Mutations in a minibinder designed against the ABM domain of CurD

A histidine, set on a helix among leucine and valine side chains, marked the binding site on the ABM domain of the polyketide synthase CurD from Streptomyces cyaneus. The site extended from this helix onto neighbouring strands, and the binder was a helical protein of 75 residues. However plausible they appear, all structures and binding effects described here were computed, not measured.

Target sequence: SRMRVTLLVDPSRRRQQEFLDAYEQMRDRVASVPDLGDQLCQSLENPSQWLITSEWAAPPYLAWVNSEDHLETVKPLQSCVRDLRSMRYGIV

Starting binder sequence: MKKSEIKKEFVEILREARNNGDKDYLERGYRLMKRYGKEGNEAVKELLEELKKSKDKDDKELYRKLKKVYWLANI

Predicted starting complex, target first:
Amino acid sequence: SRMRVTLLVDPSRRRQQEFLDAYEQMRDRVASVPDLGDQLCQSLENPSQWLITSEWAAPPYLAWVNSEDHLETVKPLQSCVRDLRSMRYGIV
Amino acid sequence: MKKSEIKKEFVEILREARNNGDKDYLERGYRLMKRYGKEGNEAVKELLEELKKSKDKDDKELYRKLKKVYWLANI
Repeated sequence: SRMRVTLLVDPSRRRQQEFLDAYEQMRDRVASVPDLGDQLCQSLENPSQWLITSEWAAPPYLAWVNSEDHLETVKPLQSCVRDLRSMRYGIV
Repeated sequence: MKKSEIKKEFVEILREARNNGDKDYLERGYRLMKRYGKEGNEAVKELLEELKKSKDKDDKELYRKLKKVYWLANI
């Protein structure tokens, strides 16, 4: 089955370019996952707020989260934000 | 292992980071969460609520650090 993973992100004010670079690195590291779709969005109402939303088949997502590569993939993103929340949904 | 013991391990990591420097706490916390799996996740969620309600300034710092650890492990 398919999942949606959504990250609500508040990048540090002076580190927005680092955040964008970290997002691109994360995207590159997961680029080989089949049928992965992702989008980076900036809130129109509050431009300091960002959204990273992606759709995965569940088995590849679970394999990635449990892999040794996961920490190295996500740590650069976490290090340049003031706040981050992750929400995961099953697609019905 | 009991949730109280798991919570104690997280607090120790965060206090050591405060005293000795910051960057190791994220990786150490991440690995601790993966070690304890579901039980670690539940313990950290409870600890976050406890720290959030505290008026202690030191607990506010622990809260901010633990929150980063929690979300890093749950991306």

On helix 2 of the starting binder, Glu27, Tyr30 and Lys34 faced the target helix bearing His70. Binder helix 4 and the terminal Ile75 spanned from that helix to the target strand around Leu84. Each candidate was made from, and compared with, the best design so far, called the incumbent.

The first candidate combined Lys67 to Asn, Lys68 to Ser and Trp71 to Glu, and ranked about the same as the starting design. Asn67 lost the salt bridge to target Asp83, and Ser68 only grazed target Gln78. Glu71 still lay against target Leu84 and Arg85, with a hydrogen bond to the backbone of Ser86 in place of Leu84. The two lysines and the large ring thus seemed replaceable, at least together, but the mutations were not kept.

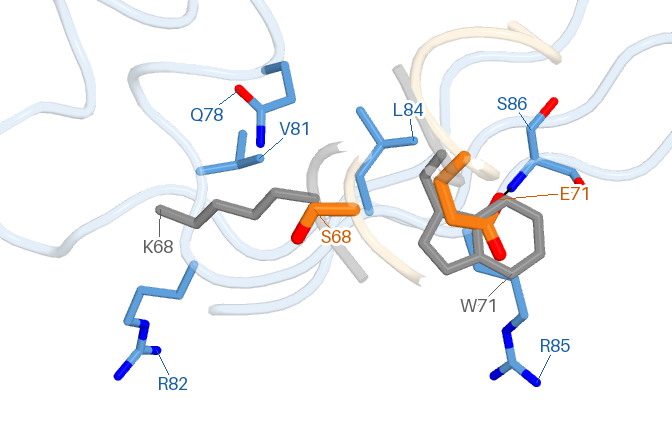
Binder Trp71 to Glu and Lys68 to Ser, with old side chains in gray, new ones in orange, and target residues including Gln78, Leu84 and Ser86 in blue. Each close-up shows one of several predicted models, with close polar atoms joined by dashes; the description keeps to bonds found in a majority of the models.

Leu72 to Val made predicted binding slightly weaker. The shorter side chain retained target Leu71, Val74 and Gln78 but no longer reached Lys75. Binder helix 2 gained contacts, whereas binder Lys68 lost its backbone hydrogen bond to target Gln78 and binder Trp71 lost some packing on the strand, suggesting a small shift in how helix 4 sat.

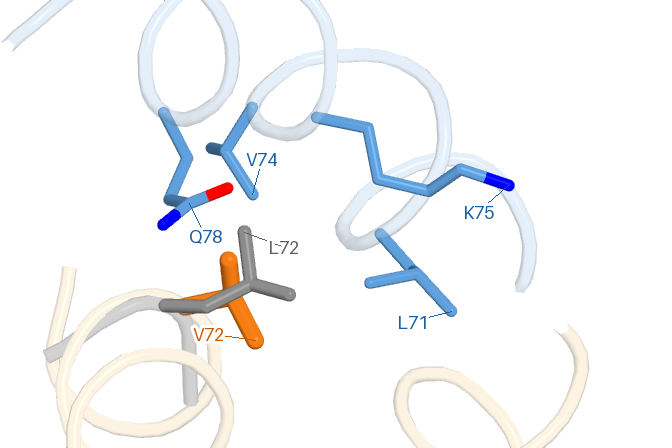
Binder Leu72 to Val beside target Leu71, Val74, Lys75 and Gln78.

With Lys67 to Arg, computed binding was essentially unchanged. Arginine preserved the positive charge and the salt bridge to target Asp83. New contacts from the binder's C-terminal end to target Tyr61 and Trp64 may have offset losses at target Gln78 and Leu84. The starting design remained the incumbent.

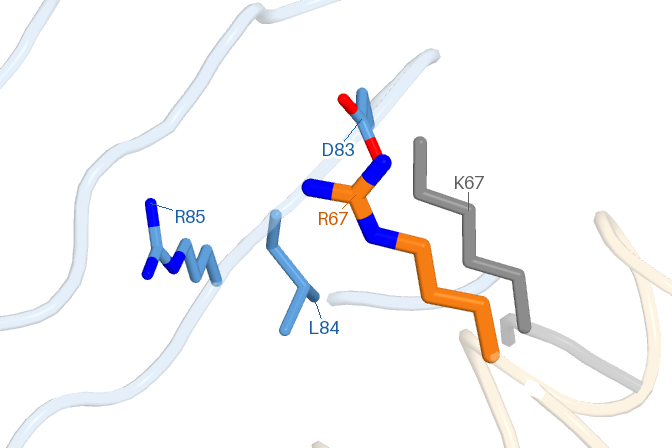
Binder Lys67 to Arg with target Asp83, Leu84 and Arg85.

The candidate carrying Tyr30 to Trp ranked worse. Tyrosine had hydrogen-bonded to target His70 and rested against target Leu71. The bulkier indole may have been hard to accommodate in this background, but the complex could not be modelled reliably, so no new contacts were available to explain the result.

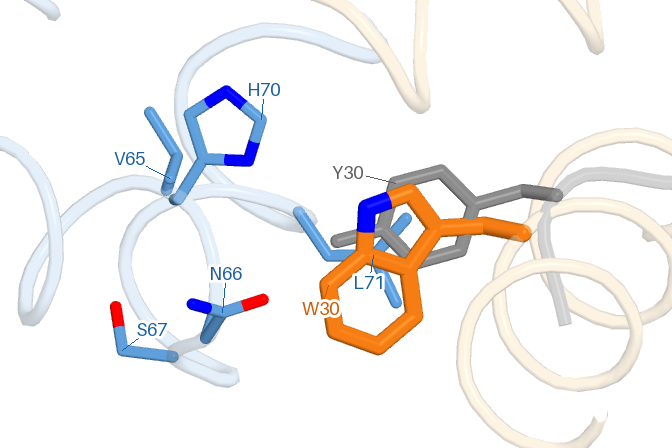
Binder Tyr30 to Trp near target Val65, Asn66, Ser67, His70 and Leu71.

Tyr30 to Glu, Ala73 to Ser and Asn74 to Asp together sent computed binding sharply down. In the incumbent, Tyr30 had engaged the target helix, Ala73 had brushed target His70, and the Asn74 backbone had bonded to target Ser86 and Arg88. The candidate had no dependable placement. Losing the aromatic ring and adding two acidic groups were both possible causes.

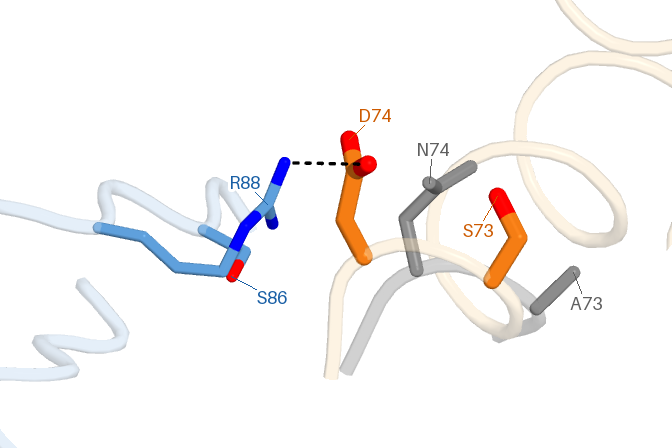
Binder Asn74 to Asp and Ala73 to Ser with target Ser86 and Arg88.

The next candidate joined Tyr30 to Trp with Trp71 to Ile and Ile75 to Ala, and it ranked better. Trp30 lacked the tyrosine's hydrogen bond to target His70 but spread across target Asn66, Ser67 and Leu71. Ile71 kept only the packing against target Leu84. Ala75 made glancing contacts where isoleucine had pressed against target Leu7, Val74 and Leu84. Since Trp30 alone had ranked worse, trimming one or both of the other side chains may have let the binder settle with room for the indole. All three mutations passed into the new incumbent.

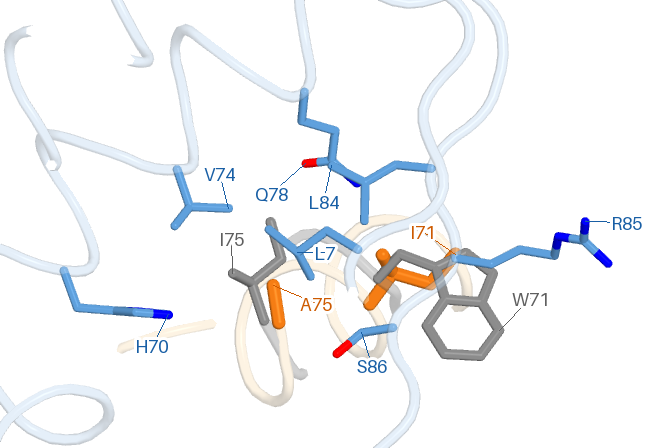
Binder Ile75 to Ala and Trp71 to Ile among target residues including Leu7, His70, Val74 and Leu84.

Predicted binding was weaker after Glu27 to Ala, Leu72 to Val and Ala73 to Val. Ala27 largely gave up the contact with target Leu71, while Val72 met target Leu71 and Gln78 instead of Val74 and Lys75. Val73, like the alanine, scarcely reached target His70. Hydrogen bonds from the binder backbone to target Gln78 and Arg88 disappeared, although other contacts formed, and no single mutation could be blamed.

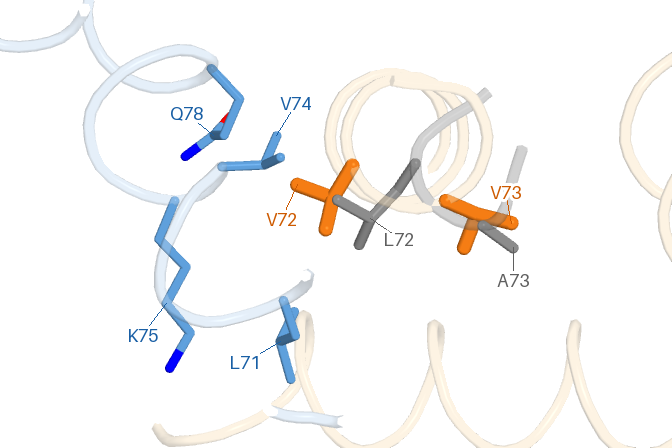
Binder Leu72 to Val and Ala73 to Val with target Leu71, Val74, Lys75 and Gln78.

A candidate with Lys2 to Thr, Glu27 to Ala and Trp30 to His ranked far worse. No trustworthy bound arrangement emerged. Lys2 had made no lasting target contact, whereas Glu27 and Trp30 had both leaned on target Leu71. The smaller, more polar histidine plausibly failed to cover the surface beneath the indole, though it was not tested alone.

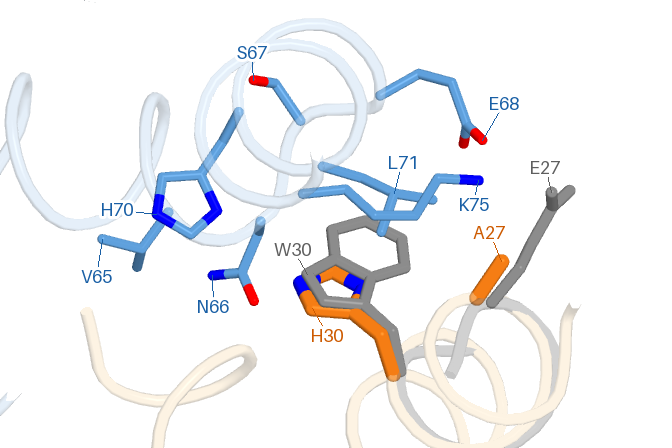
Binder Trp30 to His and Glu27 to Ala near target residues including Asn66, Ser67, Leu71 and Lys75.

Computed binding went down steeply with Leu26 to Lys, Lys34 to Leu and Lys68 to Gln. Leu26 had packed against target Lys75, Lys34 had donated a hydrogen bond to the backbone of target Val65, and the Lys68 backbone had bonded to target Gln78. The new pose was too uncertain to interpret. On chemical grounds, Lys26 could have repelled target Lys75, and the Leu34 side chain had no donor to offer.

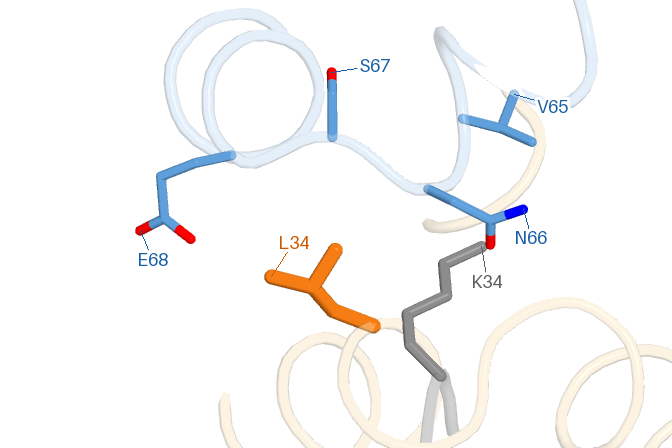
Binder Lys34 to Leu beside target Val65, Asn66, Ser67 and Glu68.

Leu72 to Val, now tried alone in the Trp30 incumbent, probably ranked worse. Valine kept target Val74 and exchanged Lys75 for Gln78, while the binder backbone lost hydrogen bonds to target Gln78, Ser86 and Arg88. Binder Glu27 also came close to target Glu68 and Glu72, a potentially repulsive gathering of negative charges.

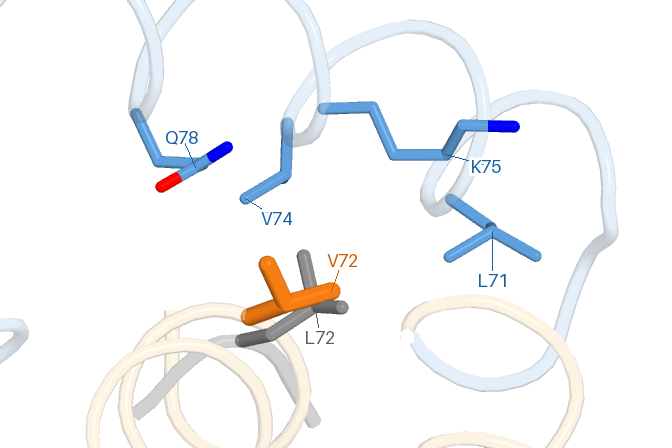
Binder Leu72 to Val facing target Leu71, Val74, Lys75 and Gln78.

When Leu26 to Lys, Trp30 to Val and Leu72 to Asp were combined, predicted binding was much weaker. All three original side chains had packed along the target helix, and the mutated binder could not be placed with confidence. Shrinking the ring and putting charges at two nonpolar contacts, one of them against target Val74, presumably removed too much hydrophobic packing.

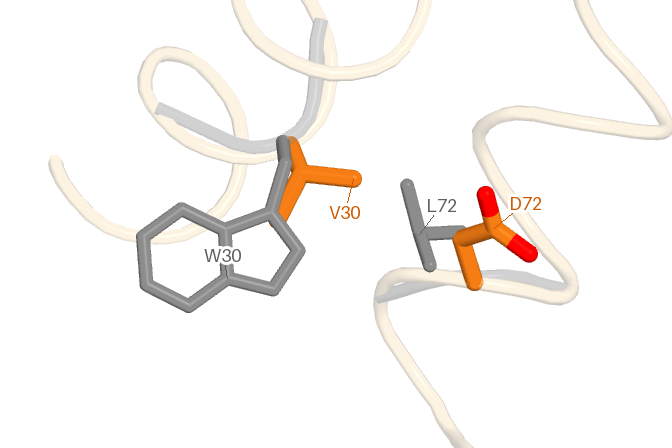
Binder Trp30 to Val and Leu72 to Asp, with the old binder overlaid on the new pose.

With Glu27 to Ala, Lys55 to Asn and Leu72 to Val, computed binding went up. Ala27 only skimmed target Leu71, and loop position 55 had no steady target contact before or after. Val72 nestled among target Leu71, Val74 and Gln78, while binder Trp30 gained packing against target Glu68 and a hydrogen bond to His70. Removing Glu27 may have relieved the charge crowding seen with Val72 alone. However, the same pair had ranked worse with Val73 and without Asn55, so Val73 may have hurt or Asn55 helped, and the contacts did not settle which. This candidate became the incumbent.

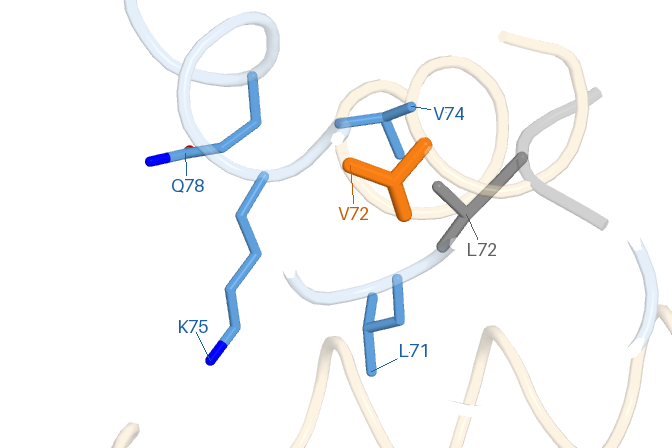
Binder Leu72 to Val shown with target Leu71, Val74, Lys75 and Gln78.

Lys34 to Arg gave stronger predicted binding. Arginine maintained the hydrogen bond to the backbone of target Val65, and added packing against target Asn66 and a hydrogen bond to His70. Its broad guanidinium group, with several donors, probably bridged partners that lysine could not reach at once. The mutation was carried forward.

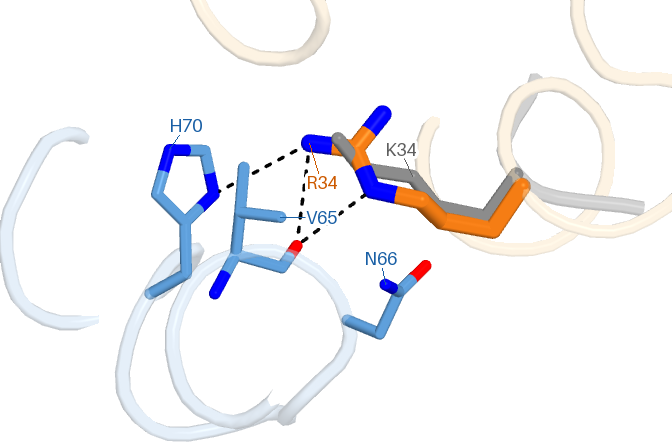
Binder Lys34 to Arg with target Val65, Asn66 and His70.

Lys67 to His left the ranking about level. A hydrogen bond to target Asp83 replaced the salt bridge and packing there. Together with the earlier asparagine and arginine variants, this suggested that the ion pair contributed little, and Lys67 was retained.

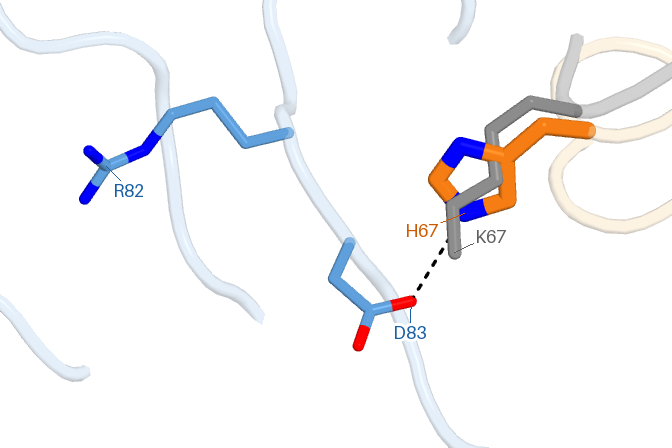
Binder Lys67 to His beside target Arg82 and Asp83.

The best design overall was therefore the candidate that introduced Arg34, which also carried Ala27, Trp30, Asn55, Ile71, Val72 and Ala75. It ranked far better than the start, and its interface was predicted with moderate confidence.

Final binder sequence: MKKSEIKKEFVEILREARNNGDKDYLARGWRLMRRYGKEGNEAVKELLEELKKSNDKDDKELYRKLKKVYIVANA

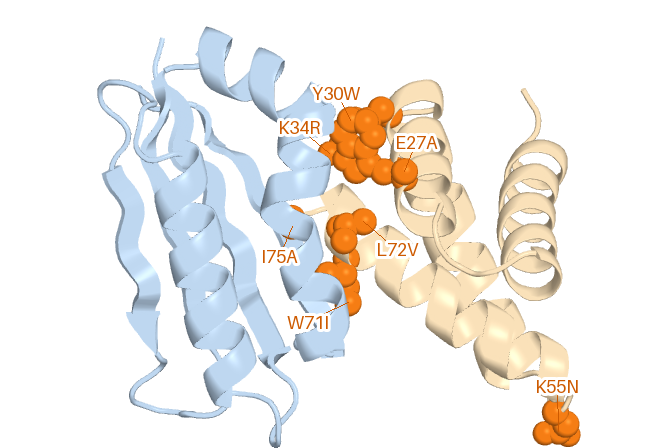
The final complex, with the target in pale blue, the binder in pale orange and side chains that differ from the start as orange spheres.

The predictions favored a binder that engaged target His70 and its surroundings from helix 2, with a broad aromatic side chain at position 30 and an arginine at 34 that also reached the target Val65 backbone. Binder Leu26 against target Gln78 and binder Arg31 paired with target Glu68 completed this face, although neither was tested alone. At the other end of the binder, compact nonpolar residues were favored in combination: Ile71 against target Leu77, Val81 and Leu84, Val72 against target Leu71, Val74 and Gln78, and Ala75 against target Val74. Binder position 67 tolerated several polar side chains.

These preferences depended on context, since Trp30 was favored only together with smaller residues at 71 and 75, and Val72 only alongside Ala27 and Asn55. The predictions most strongly disfavored combinations that put a smaller or acidic residue at binder position 30, removed the donor at 34, or placed a charge at 26 or 72.